# Redesigning an antibody Fv against a DUF952 protein

The target is a DUF952 domain-containing protein from Alphaproteobacteria.

Target sequence: MITKLIYKIFTHEEWKNFQRKNFFFNSLDAESGFVHLSTKKQVEGTIKKYFFDQSILVLVSFKLADLKKNLKWEISRDGNLFPHFYGTLDIKKVYNFKIIRQSL

Starting Fv, with heavy (H:) and light (L:) chains each numbered sequentially: VH: EVQLVESGGGLVQPGGSLRLSCAASGFTFDNYINNWVRQAPGKGLEWVSYIYIIAELPYYADSVKGRFTISRDNAKNSLYLQMNSLRAEDTAVYYCARRKRYPRRRGKVKVTEYWGQGTLVTVSS VL: DIVMTQSPLSLPVTPGEPASISCRSSQSLYYYDGDNLLDWYLQKPGQSPQLLIYLASDRESGVPDRFSGSGSGTDFTLKISRVEAEDVGVYYCMQKFNGRTFGQGTRLEIK

A model of the two together, with the target as the first chain:
Amino acid sequence: MITKLIYKIFTHEEWKNFQRKNFFFNSLDAESGFVHLSTKKQVEGTIKKYFFDQSILVLVSFKLADLKKNLKWEISRDGNLFPHFYGTLDIKKVYNFKIIRQSL
Amino acid sequence: EVQLVESGGGLVQPGGSLRLSCAASGFTFDNYINNWVRQAPGKGLEWVSYIYIIAELPYYADSVKGRFTISRDNAKNSLYLQMNSLRAEDTAVYYCARRKRYPRRRGKVKVTEYWGQGTLVTVSS
Amino acid sequence: DIVMTQSPLSLPVTPGEPASISCRSSQSLYYYDGDNLLDWYLQKPGQSPQLLIYLASDRESGVPDRFSGSGSGTDFTLKISRVEAEDVGVYYCMQKFNGRTFGQGTRLEIK
Repeated sequence: MITKLIYKIFTHEEWKNFQRKNFFFNSLDAESGFVHLSTKKQVEGTIKKYFFDQSILVLVSFKLADLKKNLKWEISRDGNLFPHFYGTLDIKKVYNFKIIRQSL
Repeated sequence: EVQLVESGGGLVQPGGSLRLSCAASGFTFDNYINNWVRQAPGKGLEWVSYIYIIAELPYYADSVKGRFTISRDNAKNSLYLQMNSLRAEDTAVYYCARRKRYPRRRGKVKVTEYWGQGTLVTVSS
Repeated sequence: DIVMTQSPLSLPVTPGEPASISCRSSQSLYYYDGDNLLDWYLQKPGQSPQLLIYLASDRESGVPDRFSGSGSGTDFTLKISRVEAEDVGVYYCMQKFNGRTFGQGTRLEIK
């Protein structure tokens, strides 16, 4: 009944590129070997830690069911589970998006 | 065993061009990231360029952006660096390096990294 | 962008004694999964660089356990518990959070 969602935080430039190229891959994800995703509860902490200096972010959601085949929940160095997507994100799978504006 | 061999270095005048090659051999055909790193005589290390296999997404140091181009040939298991508009400050030994990353286990990542012997590029009048 | 500062730049050490090398970044290298995107390299005289420590604290296979890395965020340390003659060379930290930047290097020498 309830659609389960999973999130990717994009910079404004990354969002523009994703829409143009129809797939998503950035250097930090490439360095890791997978796309870093976030649960709803993890989004705020991720923004504070890595995106505090960005005036515009785009929070993009995907249906968990659409990504599940290539999604692995892996334990981080600090013992928390994070969703890692072993593949490239497809623009056609975007469920919704929200523009986040931050005061610098 | 994995071996990386750079070639294509030499003496060139300022404004000239060279193409460096890095040939890989061995059983690790799933290399993760490919790098060019240089070292000027008597100086420290400087990364120059890298490219990820999955997306063929290239990155360049600001000092070479617009002049150097990294590329791969999967069939030949080779990495290339096309260097144009060469300057004296590009004089260095150029190394290729390739990294393989294994899936995370118990919060740890296993990495294996391979380096070539380097090839000397000298840019002088 | 990210500036990497090593200290000391020259490190004379008596064999058998410990050594410690500091690396500081101009911004945090802490990333998803609790990883710090900092690697340590050694370049022995006349050789290509070799990876020692990746993600601040993980030793590459074959690196002796006398080498250890620690730190988080902006401050990182490489320690050698008992320096041996084969440890001579230049040690570099490298950030890989935004691009890739080496520190200036620390030359370890036997005195």

All structures and binding outcomes here are computed predictions, with no experimental measurements behind them.

## L:Y32L

Is L:Y32L predicted to weaken or strengthen the binder's association with the target?

Result: It is predicted to strengthen it, so this mutant becomes the incumbent, the best design so far.

In CDR-L1, the tyrosine lies against target H36, T46 and Y50. Leucine keeps H36 and Y50 but trades T46 for F51. A compact hydrophobic side chain may fit among these aromatic rings more comfortably than a long, rigid tyrosine.

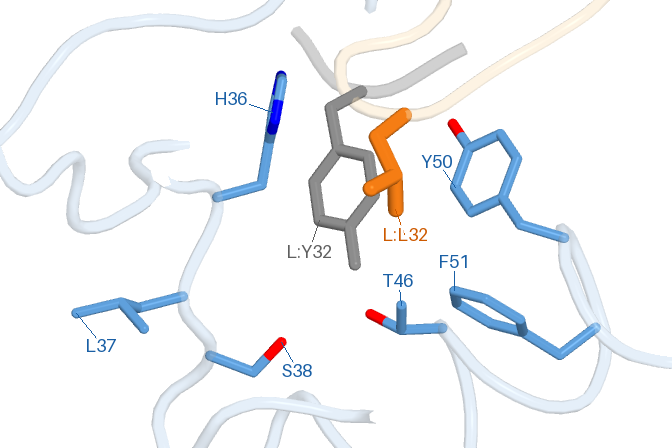
L:Y32L near target H36, T46, Y50 and F51, with the old side chain in gray, the new one in orange and target residues in blue. Each close-up shows one of several predicted models, with close polar atoms joined by dashes; the text goes by what most predictions agree on, which may be fewer bonds.

## L:L32I

What binding outcome is expected for L:L32I relative to the incumbent?

Result: Binding is likely impaired, and leucine stays.

Both side chains touch target H36, Y50 and F51, so the contacts alone do not explain the difference. Isoleucine branches closer to the backbone, which may make the same neighbors harder to accommodate.

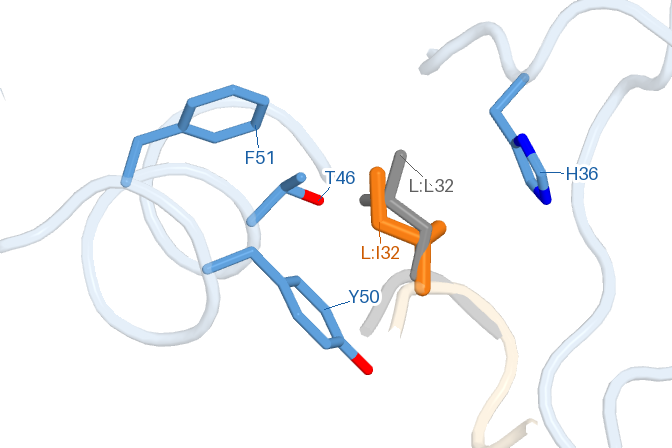
L:L32I with target H36, T46, Y50 and F51.

## H:V109F

Is the target predicted to be bound less tightly after H:V109F?

Result: Yes, less tightly in the model, so valine is kept.

This CDR-H3 valine has no lasting contact with the target, whereas phenylalanine reaches target F34. Elsewhere, L:D35 settles against target R77, and H:R104 no longer sits close to that like charge. However, L:L32 loses target F51. The added bulk may disturb the existing fit by more than the new contacts repay.

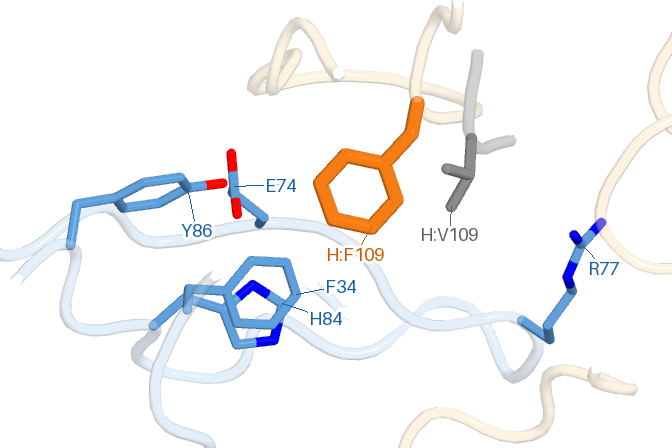
H:V109F with target F34, R77, H84 and Y86.

## L:Y30L

With L:Y30L, is modelled binding tightened or loosened?

Result: Tightened, by the look of the prediction, and the mutant becomes the incumbent.

The CDR-L1 tyrosine rests against target K49 and Y50, while leucine touches only Y50. Across the interface, H:L57 gains contact with target F25. Shedding the ring may let the binder seat itself better, even though this position now touches less of the target.

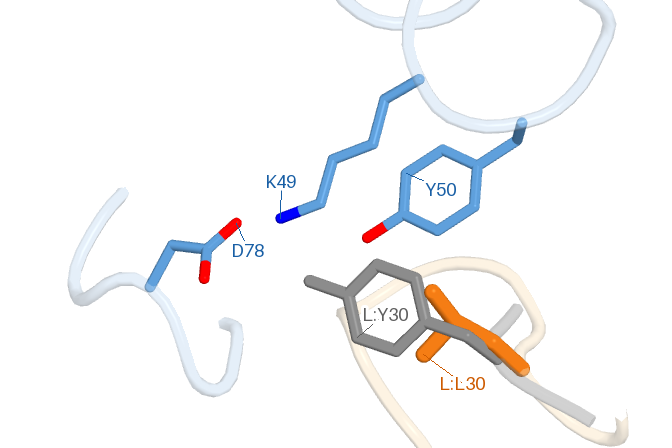
L:Y30L with target K49, Y50 and D78.

## L:L32I on the L:Y30L background

With leucine now at L:30, is L:L32I predicted to weaken or strengthen the association?

Result: It is predicted to weaken it greatly, and the incumbent stands.

In this model L:L32 touches target H36 and Y50. Isoleucine adds F51, but H:Y52 loses its hydrogen bond to the backbone of target S27. Isoleucine has now fared worse on both backgrounds, which suggests that shape matters here as well as hydrophobicity.

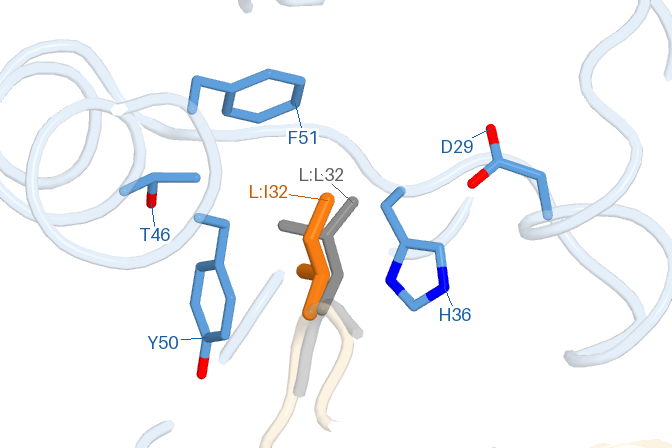
L:L32I with target D29, H36, Y50 and F51.

## L:D33E

How is L:D33E expected to bind relative to the incumbent?

Result: Binding is likely impaired, so aspartate remains.

This CDR-L1 aspartate hydrogen-bonds to target H36 and H84, lies against S76, and forms a backbone-to-backbone hydrogen bond with R77. Glutamate keeps the H84 bond and the S76 contact, reaches F82 and makes a backbone hydrogen bond to Y50. It gives up the bonds to R77 and H36, although it still touches the latter.

H:R104 also loses a backbone hydrogen bond to target E74, and L:F97 loses target L28. The charge is unchanged, so the extra methylene probably makes the side chain too long for this polar network.

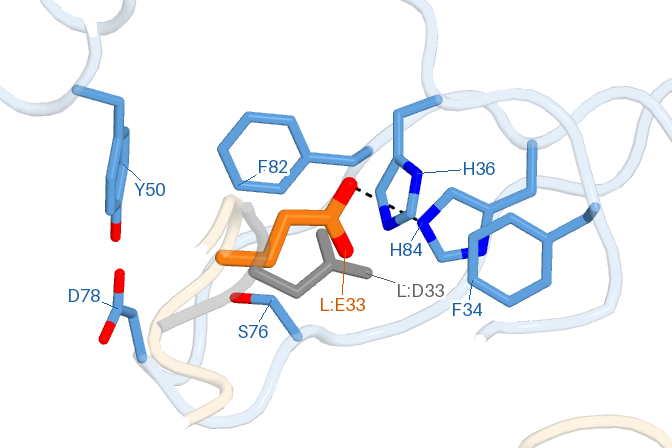
L:D33E with target H36, Y50, S76, F82 and H84.

## L:L37W

Does the model have the target bound less tightly after L:L37W?

Result: No, more tightly in the model, and this mutant takes over as the incumbent.

Leucine at this CDR-L1 position only grazes target L28. Tryptophan lies against both L28 and E31, plausibly filling space that leucine left open. Nearby, L:Y31 switches its hydrogen bond from target D29 to N26. The bond from H:Y52 to the target S27 backbone is lost, as is the backbone bond from H:R104 to target E74, but the broader packing appears to outweigh these losses.

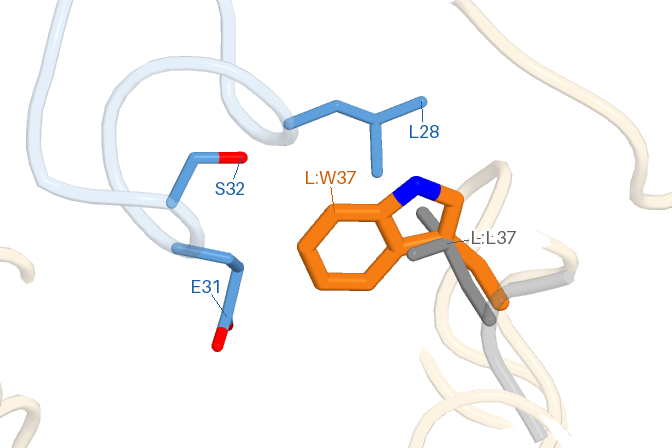
L:L37W with target L28, E31 and S32.

## L:L55P

With L:L55P, is predicted binding tightened or loosened?

Result: Loosened, to judge by the prediction, and leucine is retained.

Leucine and proline both merely brush target R77 from CDR-L2, so the contacts offer no explanation. Proline restricts the backbone and removes an amide hydrogen, which could unsettle a loop that also carries L:D58, a salt-bridge partner of R77.

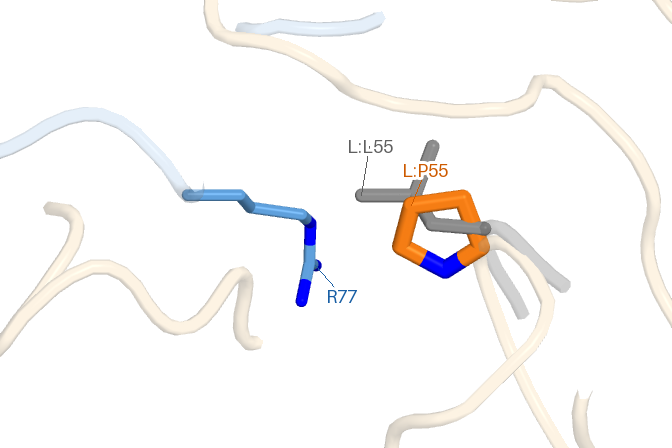
L:L55P with target R77.

## H:L57I

Is H:L57I expected to weaken or strengthen the association?

Result: It is expected to do neither, and the incumbent is unchanged.

The CDR-H2 leucine rests on target F25, and isoleucine touches both F23 and F25. This aromatic patch seems to accept either shape, unlike the site around L:32. The extra contact brings no clear predicted gain.

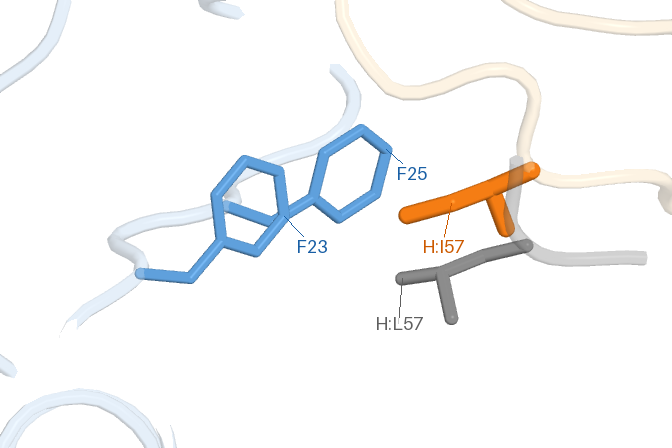
H:L57I with target F23 and F25.

## L:D35E

What is the expected binding outcome of L:D35E against the incumbent?

Result: Binding is likely to be severely impaired, so aspartate stays.

The CDR-L1 aspartate forms a salt bridge with target R77. Glutamate keeps that bridge and also lies against the arginine, while L:Y31 regains a hydrogen bond to target D29. Nothing in these contacts accounts for so large a setback. Perhaps the shorter aspartate holds the loop and R77 at a better spacing.

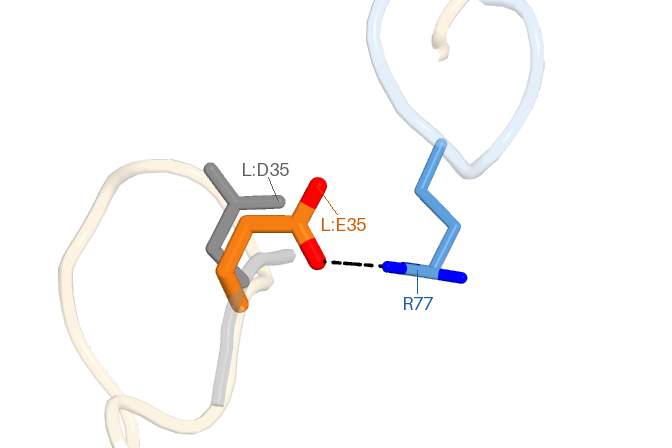
L:D35E with target R77.

## L:L32R

Is the target expected to be held less tightly after L:L32R?

Result: Yes, far less tightly in the prediction, and leucine is kept.

Arginine preserves leucine's contacts with target Y50 and F51 but loses H36. It reaches a salt bridge with target E14, which also brings it near the positive K8. Although L:Y31 gains a hydrogen bond to target D29, L:D33 loses its contact with S76, its backbone bond with R77 and its hydrogen bond to H84. A long, charged side chain here seems to pull the neighboring aspartate out of place.

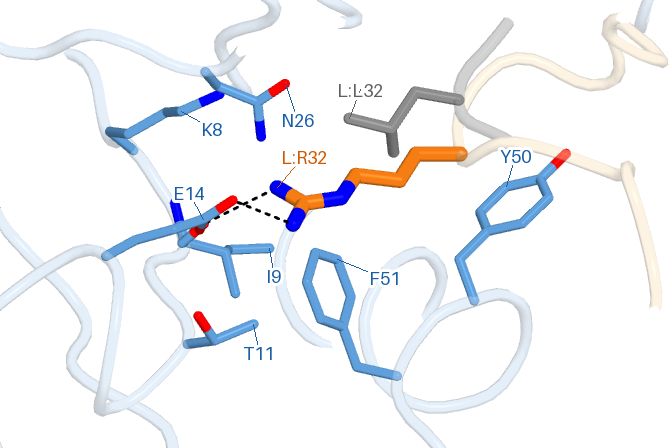
L:L32R with target K8, E14, Y50 and F51.

## H:Y59D

With H:Y59D, is computed binding tightened or loosened?

Result: Seemingly neither in the model, so the incumbent keeps its tyrosine.

The CDR-H2 ring lies against target F25, whereas aspartate makes no persistent contact. Elsewhere, L:D35 comes to rest against target R77. The ring's contact may be worth little, perhaps because other CDR-H2 residues also cover F25.

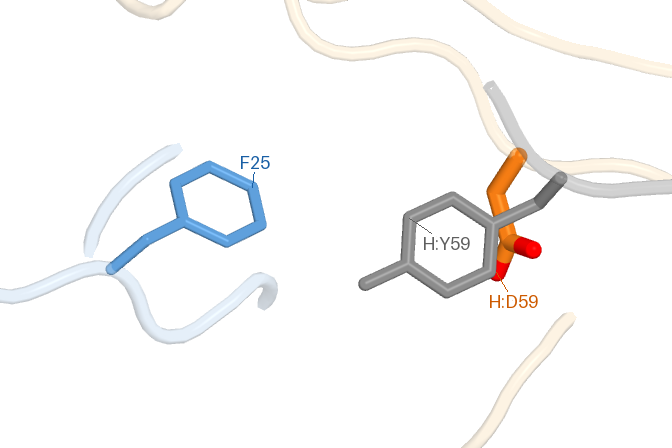
H:Y59D with target F25.

## H:R99A

Is H:R99A predicted to weaken or strengthen the association?

Result: It is predicted to do neither, and arginine remains.

This CDR-H3 arginine formed a salt bridge with target E31 in the starting design, but in the incumbent it hardly reaches that residue. Alanine has no stable contact. With L:K96 and L:R100 already pairing with E31, the arginine's charge is probably dispensable.

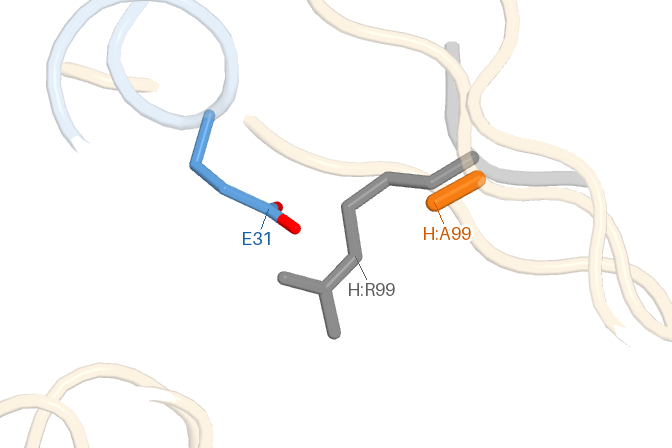
H:R99A with target E31.

## L:L30R

How is L:L30R expected to compare with the incumbent in binding?

Result: It is likely comparable, and leucine stays.

The replacement exchanges leucine's contact with target Y50 for a salt bridge to target D78. The two interactions may be of similar value. Since such different side chains fare alike, the earlier gain at L:30 may owe more to removing tyrosine than to adding leucine.

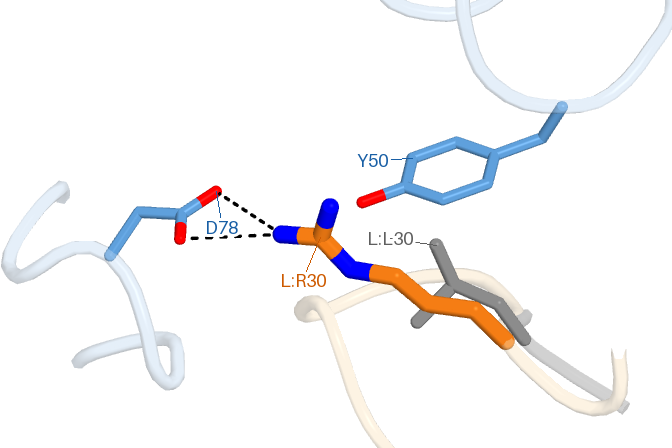
L:L30R with target Y50 and D78.

## L:S57M

Is the target predicted to be bound less tightly after L:S57M?

Result: No, about equally tightly in the model, so serine is retained.

The CDR-L2 serine only skims target R77, while methionine lies against it. Extra nonpolar contact with this arginine seems to add little, possibly too little to repay the cost of ordering a flexible side chain.

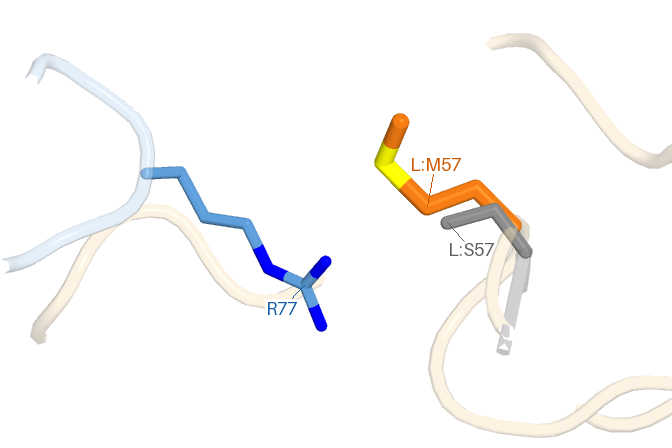
L:S57M with target R77.

## L:D35S

With L:D35S, is modelled binding tightened or loosened?

Result: Greatly loosened, by the look of the prediction, and the incumbent stands.

Serine cannot form aspartate's salt bridge and scarcely reaches target R77. The binder moves on the target, L:D33 loses its S76 contact and H84 hydrogen bond, and L:G34 loses its backbone hydrogen bond to target Y50. Taken with L:D35E, this suggests that the position needs both a negative charge and aspartate's short reach.

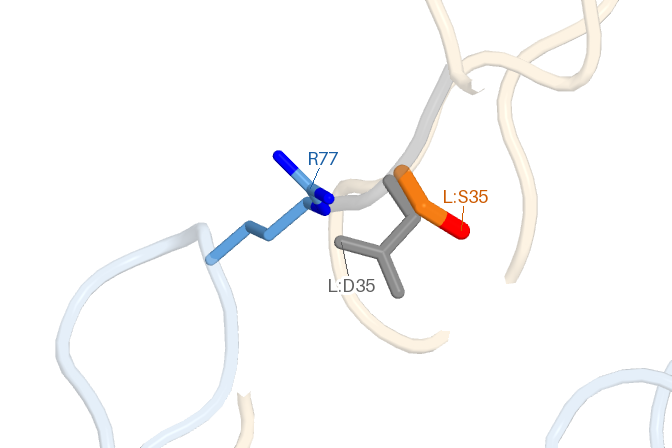
L:D35S with target R77.

## The final design

The best design carries L:Y30L + L:Y32L + L:L37W, all in CDR-L1. It is predicted to bind far better than the starting Fv, and its interface is modelled with confidence.

Final sequences: VH: EVQLVESGGGLVQPGGSLRLSCAASGFTFDNYINNWVRQAPGKGLEWVSYIYIIAELPYYADSVKGRFTISRDNAKNSLYLQMNSLRAEDTAVYYCARRKRYPRRRGKVKVTEYWGQGTLVTVSS VL: DIVMTQSPLSLPVTPGEPASISCRSSQSLLYLDGDNWLDWYLQKPGQSPQLLIYLASDRESGVPDRFSGSGSGTDFTLKISRVEAEDVGVYYCMQKFNGRTFGQGTRLEIK

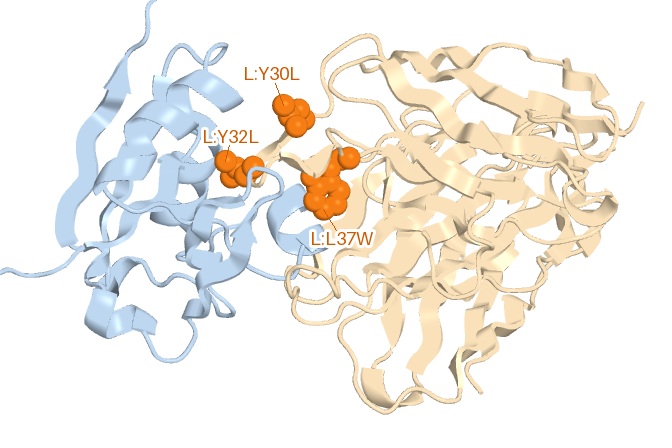
The final complex, with the target in pale blue, the binder in pale orange and the side chains that differ from the start as orange spheres.

## What this target wants from a binder

The predictions favor a closely fitted CDR-L1. Leucine is the best of the residues tried at L:32, among target H36, Y50 and F51. A broad tryptophan suits L:37, over target L28 and E31. Position L:30 is more permissive, with leucine preferred to tyrosine and arginine doing about as well as leucine.

They also favor short acidic side chains at L:33, bonding to target H36 and H84, and at L:35, pairing with target R77. In the final model, L:D58 also pairs with R77, while target E31 is held by the positive L:K96 and L:R100 and by hydrogen bonds from H:Y52 and H:R101. These supporting residues were not varied, so their individual worth is unknown. The replacements at H:57, H:59, H:99 and L:57 make little predicted difference.

The predictions argue against isoleucine or arginine at L:32, lengthening either CDR-L1 aspartate, serine at L:35, proline at L:55 and phenylalanine at H:109. Across these mutants, they reward side chains of fitting length and shape more reliably than added contacts.